# Substitutions in a minibinder against a phage tail protein

The target is a phage tail protein, or possibly one domain of it: MHEHYTLTRQDNGASIVLPQDMRWTDEYDWSAVAQAAPERTLSGAQVIQQGVKRSGRPITLAGDWVWLDLGVIRTLRDWTDVPELMMTLTHYDGREFNVMFRLHDKAFNNIAPVHFATPETDAERYTAEICLMTV

The starting minibinder is: SLEEIERRLERAERIYEREVEKSGRAFERNMRFITRQYEKAVRNAGGVTEELLERDEKQKRIDAEGYERFLEYIEEVYERDVERALQ

Backbone model:
């Protein structure tokens, strides 16, 4: 039984495992139909324009109980420096997506160590927000 | 000094209580969020399905298990803080 996400580079097959505790926070906040802001004509009629989005669906993974080790964080940082990196995200429910990092949204947000007490530095567990998009 | 030890113990207790309270509030927010996501999925599907029910139950169980692990961690931190305060 597979209970985690997998993020795999398409260029070399390297893979990392992300915990099932991460949620796809924006799964239902996206529409395939783009709509420009309504406009009004001189007669007062409303003009609405729509288009079809082909890709770029956001996949933001985050969670309050996410525990990533430092090695995973460093690997992900290294991957964000690879130009035009294509990856496959496998959701813990089995769905697969072709993805890239959303670099314009800072591929990582809210990286913080899990523990509260100082000076304990050897927990090496972090929470983070990972920003991807479909391609 | 004894007074310094007492201050360290009080701090450890305040941190523990604060983190338990924060975690409980986060758990409640997470449960509401998961329920809202389920409701959106049902609307998109045009009704309830067995798959959507199972997905909702699994997501809630995953979050509850994570919350329980986090509470255990908070307790471990508290025990370490107490041990260090006494040394």
């Amino acid at each position: 039984m597979h209970e985690h996400y997998t993020l795999t580079r398409q260029d070399n097959g390297a893979s990392i495992v992300l915990p099932q505790d991460m949620r796809w926070t924006d799964e239902y906040d996206w529409s395939a139909v783009a709509q420009a802001a309504p406009e009004r004509t001189l007669s007062g009629a409303q003009v609405i324009q729509q288009g079809v989005k082909r890709s770029g669906r956001p996949i933001t993974l985050a969670g309050d109980w996410v525990w990533l080790d430092l090695g995973v964080i460093r690997t992900l940082r290294d991957w964000t420096d690879v130009p035009e990196l294509m990856m496959t995200l496998t959701h813990y429910d089995g769905r697969e997506f072709n993805v890239m990092f959303r670099l314009h949204d800072k591929a990582f947000n809210n990286i913080a160590p899990v523990h509260f007490a100082t000076p304990e530095t050897d927990a090496e567990r972090y929470t983070a927000e990972i920003c991807l998009m479909t391609v | 000094s004894l007074e310094e030890i007492e201050r360290r113990l009080e701090r450890a207790e305040r941190i523990y209580e604060r983190e338990v309270e924060k975690s409980g509030r986060a758990f409640e927010r997470n449960m509401r969020f998961i329920t809202r996501q389920y409701e959106k999925a049902v609307r998109n599907a045009g009704g309830v399905t067995e798959e959507l029910l199972e997905r909702d139950e699994k997501q809630k169980r995953i979050d509850a298990e994570g919350y329980e692990r986090f509470l255990e961690y908070i307790e471990e931190v508290y025990e370490r803080d107490v041990e260090r305060a006494l040394q």

None of these binders has been made or tested, and every structure and outcome here is computed rather than measured.

Step 1. The first substitution is phenylalanine 70 to arginine, in the binder's second helix, where the ring lies against the target's Trp65, Trp67, Val114 and Phe116. This variant's predicted binding is stronger than that of the starting design, and it becomes the incumbent, the design on which further substitutions are made. Arg70 gives up Trp67, keeps Trp65 and Phe116, and hydrogen bonds to the backbone of Val114. Its long stem probably preserves much of the packing while its tip adds a bond that phenylalanine cannot make. The binder's Arg69 and Tyr73 also gain bonds to the target's backbone.

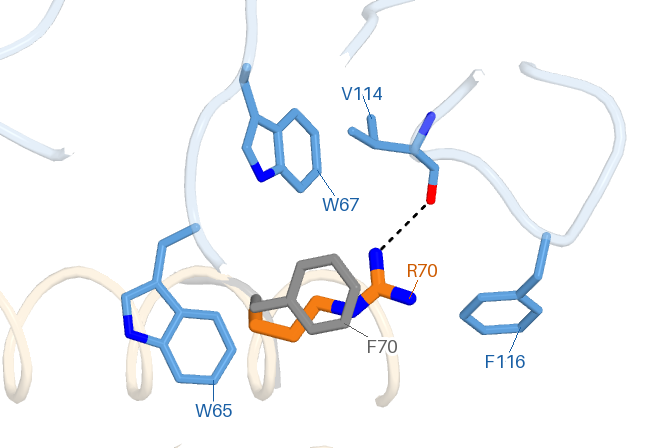
Phenylalanine 70 to arginine, with the old side chain gray, the new one orange, and the target's Trp65, Trp67, Val114 and Phe116 blue. Dashes in these pictures mark polar contacts in a single prediction; the discussion ignores those that don't recur across predictions.

Step 2. Tyrosine 73 to threonine replaces a second-helix ring that rests on the target's Trp67, His115 and Phe116 and hydrogen bonds to His115 and the backbone of Phe116 and Ala117. What this produces is far weaker predicted binding, and the incumbent stays. The binder can no longer be placed reliably on the target. Threonine retains a hydroxyl, but is presumably too short to reach these partners.

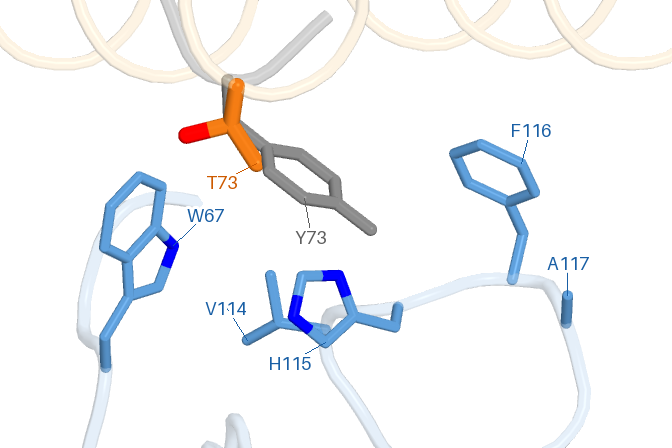
Tyrosine 73 to threonine, beside the target's Trp67, His115, Phe116 and Ala117.

Step 3. Tyrosine 73 to phenylalanine keeps the ring that meets the target's Trp67, His115 and Phe116, removing only the hydroxyl. The binder is now expected to bind less readily, so tyrosine remains. Phe73 still touches Trp67 and Phe116, but the hydrogen bonds are gone, as are those from the binder's Arg69 and Arg70 to the target's backbone. The loss is milder than with threonine, suggesting that ring and hydroxyl both contribute.

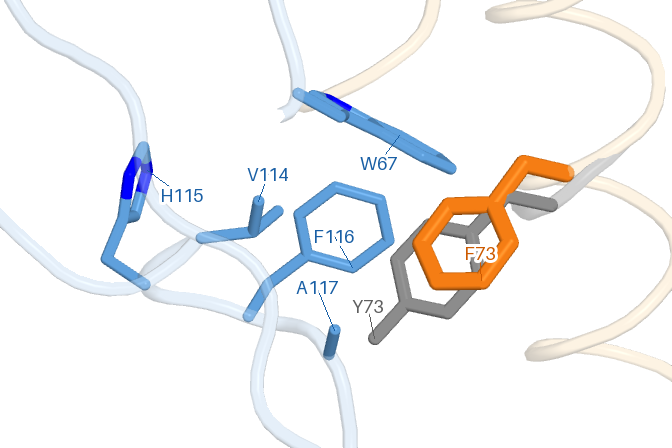
Tyrosine 73 to phenylalanine, beside the target's Trp67, His115, Phe116 and Ala117.

Step 4. Arginine 29 to leucine changes a first-helix residue that only grazes the target's Asp64. The variant's computed binding is far weaker than the incumbent's, and it is dropped. No dependable bound structure emerges. Losing a positive charge near Asp64 may matter, but so light a contact does not explain so large an effect.

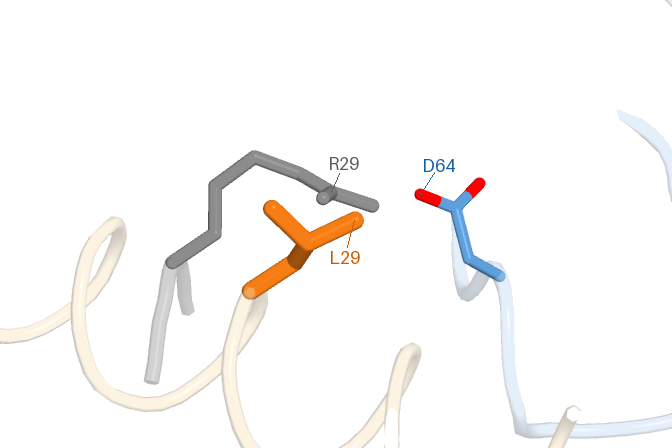
Arginine 29 to leucine, near the target's Asp64.

Step 5. Arginine 55 to lysine conserves a charge in the second helix. The arginine forms salt bridges with the target's Glu27 and Asp93, hydrogen bonds to Tyr28 and sits near the like-charged Arg95. The result is weaker predicted binding, and the incumbent is kept. Lys55 holds Glu27 and Tyr28 and stays near Arg95, but loses Asp93, and some bonds to the target's backbone disappear elsewhere. Arginine's broad, forked tip probably spans the acidic partners better than lysine's single amino group.

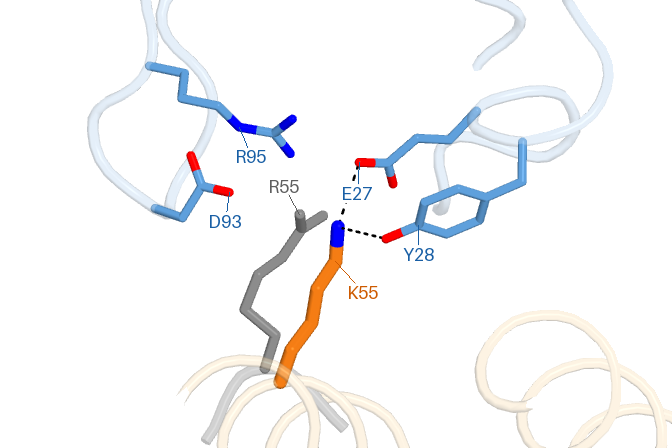
Arginine 55 to lysine, among the target's Glu27, Tyr28, Asp93 and Arg95.

Step 6. Asparagine 30 to serine shortens a first-helix side chain that hydrogen bonds to the target's Arg23 and Asp64. The binder is now predicted to bind much less readily, so asparagine stays. The modelled complex is too uncertain to show new contacts. An amide can donate and accept hydrogen bonds through separate atoms, and serine may lack the reach to substitute for it.

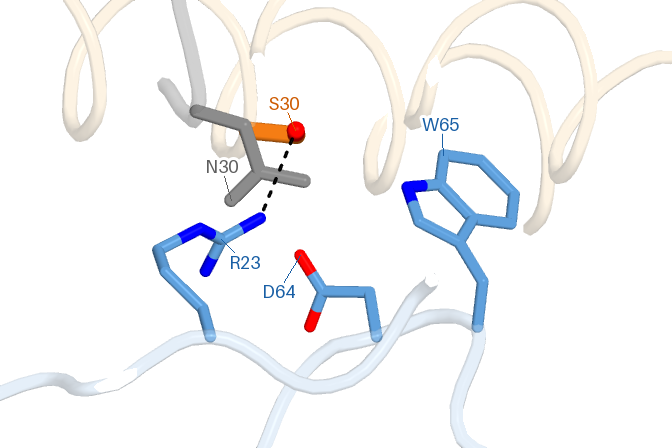
Asparagine 30 to serine, with the target's Arg23, Asp64 and Trp65.

Step 7. Glutamine 37 to leucine puts a hydrophobic residue where the first helix leans on the target's Tyr28. Modelled binding for this variant is far weaker than for the incumbent, which stands. The binder has no clear placement. Although leucine often suits an aromatic neighbour, this target loop also presents polar groups, which may favor an amide.

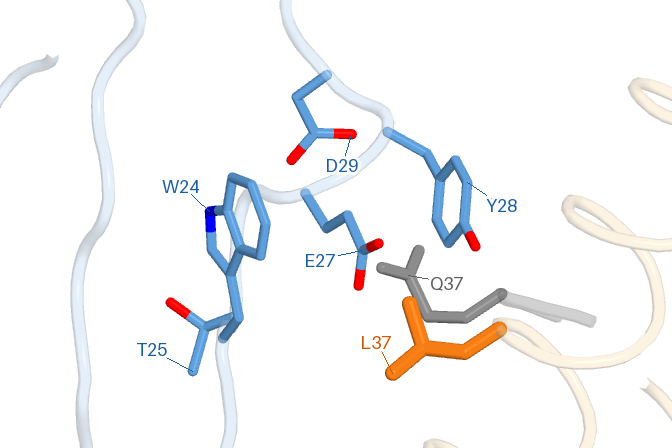
Glutamine 37 to leucine, with the target's Thr25, Glu27, Tyr28 and Asp29.

Step 8. Two first-helix substitutions come together, phenylalanine 33 to glutamate and asparagine 44 to glutamine. Phe33 lies against the target's Arg23 and Thr25, while Asn44 just brushes the target's Tyr28. What the pair produces is tighter predicted binding, and both join Arg70 in the new incumbent. Glu33 forms a salt bridge with Arg23, and Gln44 rests on Tyr28 and hydrogen bonds to its backbone. Between them, the binder's Gln37 gains bonds to the backbone of Thr25 and Tyr28, although its Asn30 loses the bond to Arg23. Charge pairing and longer reach are both plausible causes, and neither substitution can be credited alone.

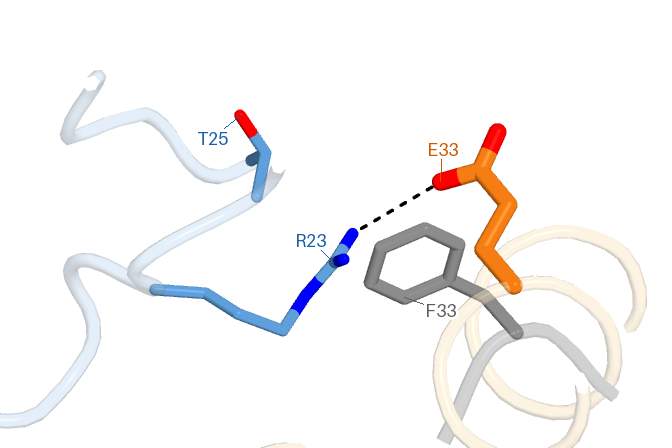
Phenylalanine 33 to glutamate, beside the target's Arg23 and Thr25.

Step 9. Glutamate 72 to arginine reverses a charge at a second-helix position with no lasting contact with the target. The binder is expected to bind about as before, and the incumbent is retained. Arg72 finds no steady partner either, which is probably why the reversal matters so little.

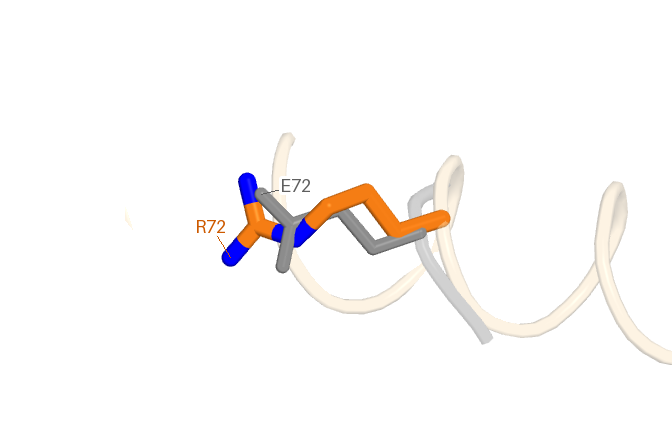
Glutamate 72 to arginine, with no target residue close enough to be drawn.

Step 10. Alanine 41 to valine, in the first helix, is paired with tyrosine 67 to leucine, in the second. The alanine sits against the target's Tyr28, and the tyrosine against its Trp65. This variant's predicted binding is far weaker than the incumbent's, and neither substitution is kept. There is no trustworthy complex to inspect. Valine may crowd Tyr28, or leucine may cover Trp65 less well than a ring does, but the effects cannot be separated.

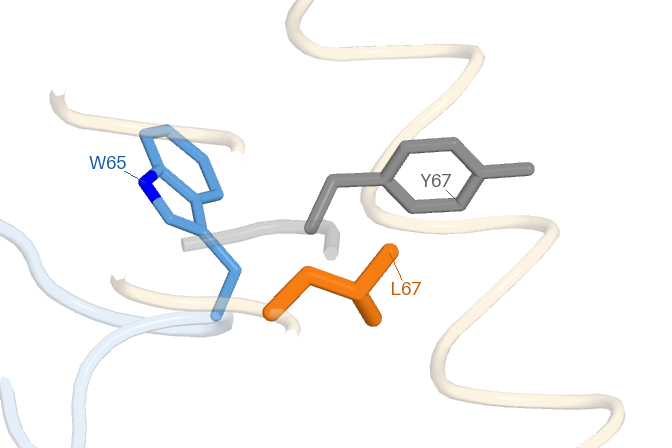
Tyrosine 67 to leucine, beside the target's Trp65.

Step 11. Lysine 58 to glutamate reverses the charge of a second-helix residue that forms a salt bridge with the target's Glu3 and lies along its Tyr92. What follows is much weaker computed binding, so lysine stays. The binder's position becomes uncertain. A likely reason is that attraction to Glu3 turns into repulsion.

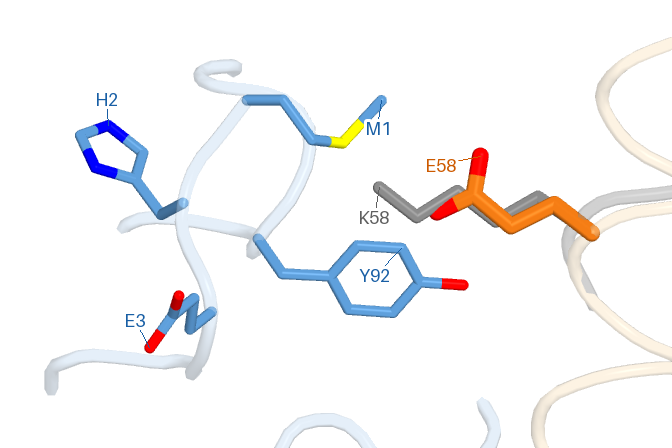
Lysine 58 to glutamate, near the target's Glu3 and Tyr92.

Step 12. Glutamine 44 to methionine comes with lysine 58 to arginine. The glutamine touches the target's Tyr28 and bonds to its backbone, while the lysine engages the target's Glu3 and Tyr92. The binder is predicted to bind about as readily as before, and the incumbent is unchanged. Met44 keeps the Tyr28 packing without the hydrogen bond, and Arg58 stays on Tyr92 but trades Glu3 for a hydrogen bond to the target's Gln20. Both substitutions may be tolerated, or their effects may cancel.

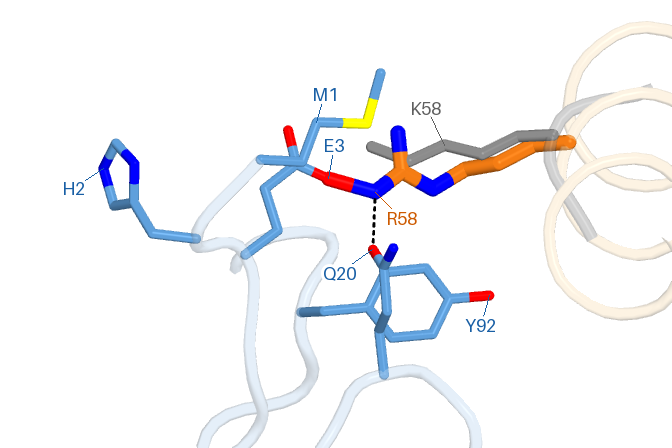
Lysine 58 to arginine, near the target's Glu3, Gln20 and Tyr92.

Step 13. Arginine 84 to tyrosine lies near the end of the second helix, where the arginine rests against the target's Glu120 in a salt bridge. The variant's computed binding is far weaker than the incumbent's, and it is set aside. Tyr84 makes no persistent contact with the target. A neutral ring cannot replace the charge pair, which appears to secure this end of the helix.

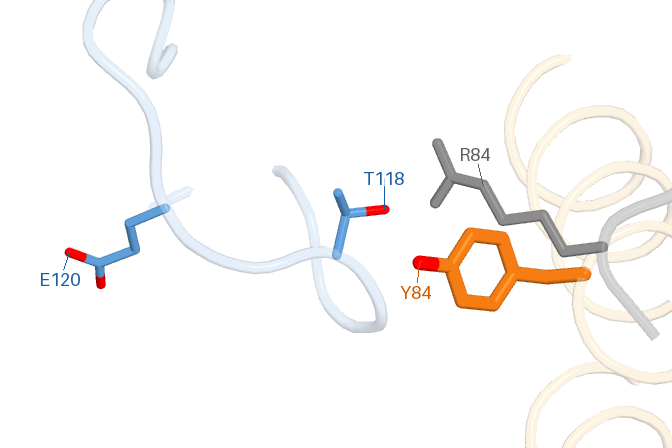
Arginine 84 to tyrosine, with the target's Thr118 and Glu120.

Step 14. Glutamine 37 to lysine alters a residue that now hydrogen bonds to the target's Asp29 and the backbone of Thr25, Glu27 and Tyr28, while still leaning on Tyr28. The substitution produces far weaker predicted binding and is not carried forward. No reliable arrangement of the two proteins is found. Lysine might seem suited to an acidic loop, but its tip only donates hydrogen bonds and probably cannot reproduce the amide's network.

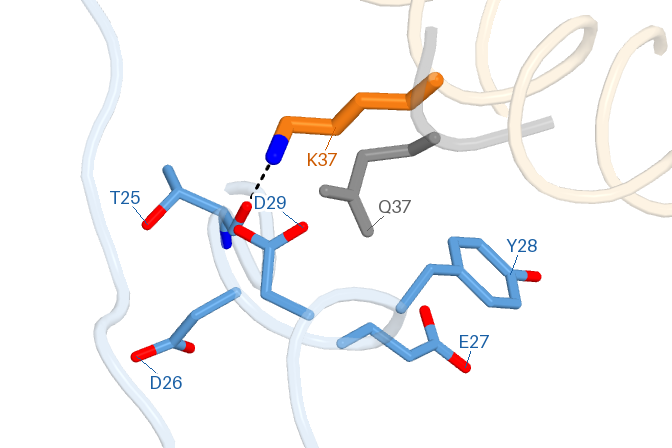
Glutamine 37 to lysine, beside the target's Thr25 through Asp29.

Step 15. Glutamine 44 to threonine places a short, branched residue where the first helix meets the target's Tyr28 and bonds to its backbone. The binder is now expected to bind less readily, so glutamine remains. Thr44 has no stable contact, and the binder's Gln37 also loses its hold on the target's Tyr28 and Asp29. Length seems important, since glutamine and methionine reach Tyr28 whereas asparagine and threonine largely fall short.

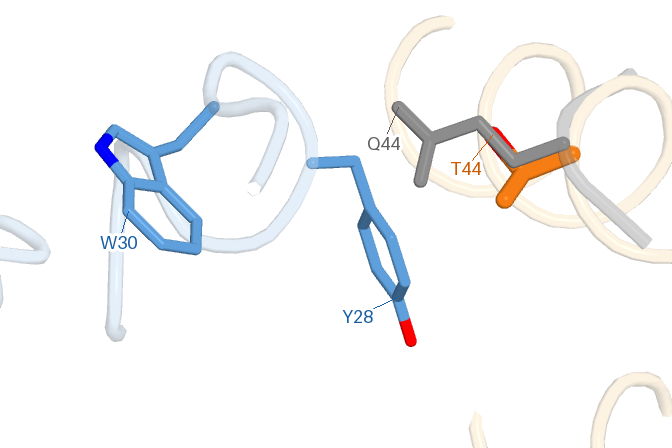
Glutamine 44 to threonine, near the target's Tyr28 and Trp30.

Step 16. Glutamine 37 to tyrosine exchanges the amide bonded to the target's Thr25, Glu27, Tyr28 and Asp29 for a ring bearing a hydroxyl. Predicted binding for this variant is far weaker than for the incumbent, which stays. The bound geometry is unresolved. Tyrosine can hydrogen bond, but its rigid ring probably holds the hydroxyl away from where this loop needs it.

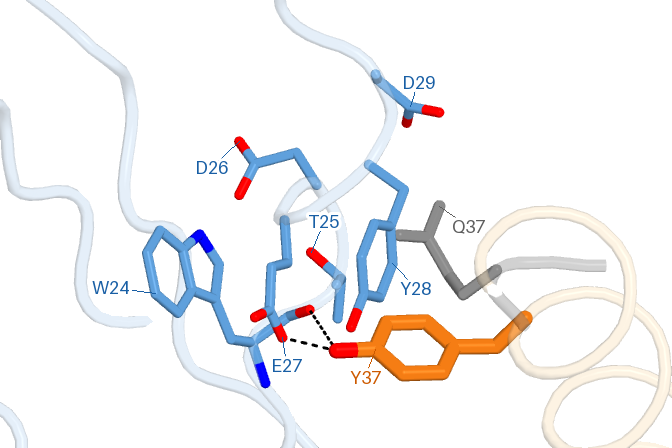
Glutamine 37 to tyrosine, beside the target's Trp24 through Asp29.

Step 17. Glutamine 37 to phenylalanine offers a nonpolar ring in place of the side chain that touches the target's Tyr28 and bonds to the surrounding loop. What it produces is far weaker modelled binding, and glutamine is retained. Again the binder cannot be placed with confidence. Leucine, lysine, tyrosine and phenylalanine all fare poorly here, which suggests that the site depends on the amide's shape and bonding pattern.

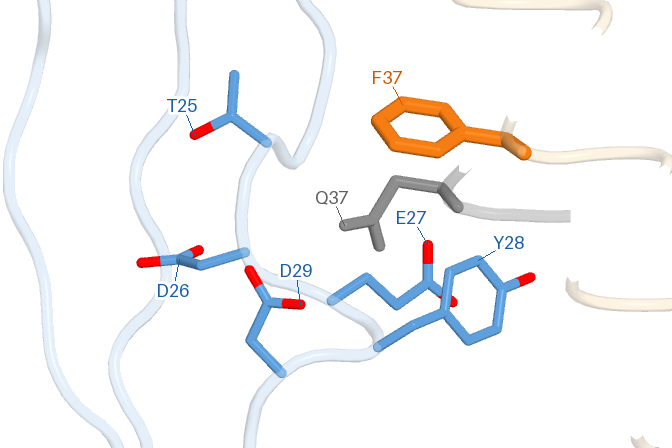
Glutamine 37 to phenylalanine, beside the target's Thr25 through Asp29.

The best design overall is the incumbent from step 8, carrying phenylalanine 33 to glutamate, asparagine 44 to glutamine and phenylalanine 70 to arginine. Its interface is modelled with confidence, and its predicted binding is far stronger than that of the starting design.

Its sequence is: SLEEIERRLERAERIYEREVEKSGRAFERNMREITRQYEKAVRQAGGVTEELLERDEKQKRIDAEGYERRLEYIEEVYERDVERALQ

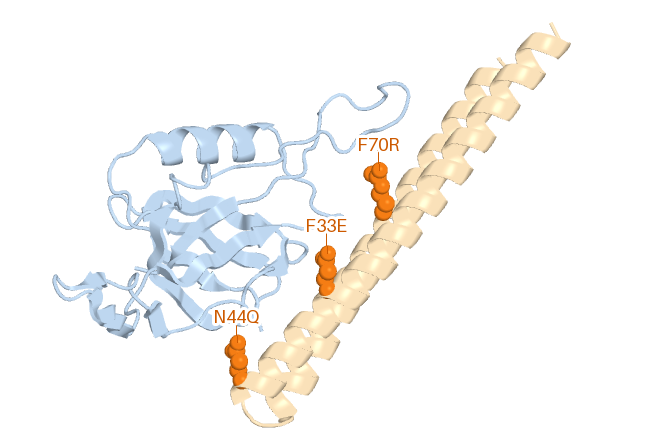
The whole final complex, with the target pale blue, the binder pale orange, and the side chains that differ from the start as orange spheres.

On the binder's first helix, the predictions favor polar side chains that fit the target's loop from Thr25 to Asp29. Gln37 supplies hydrogen bonds, a long residue such as glutamine at position 44 reaches Tyr28, and Ala41 sits against the same tyrosine. Glu33 pairs with the target's Arg23, though its benefit is seen only together with Gln44. The binder's Asn30 and Arg29 are both worth keeping, and in the final model they meet the target's Asp64 through a hydrogen bond and a salt bridge, respectively.

On the second helix, the predictions favor Arg70 and Tyr73, which combine packing with hydrogen bonding at the target's aromatic patch around Trp65, Trp67 and Phe116. They also favor positive charges facing the target's acids, with Arg55 at Glu27, Lys58 at Glu3 and Arg84 at Glu120. The changes to avoid are shortening binder residues 30, 44, 55 or 73, removing the hydroxyl of Tyr73, removing or reversing the paired charges, combining valine at 41 with leucine at 67, and giving up the amide at position 37.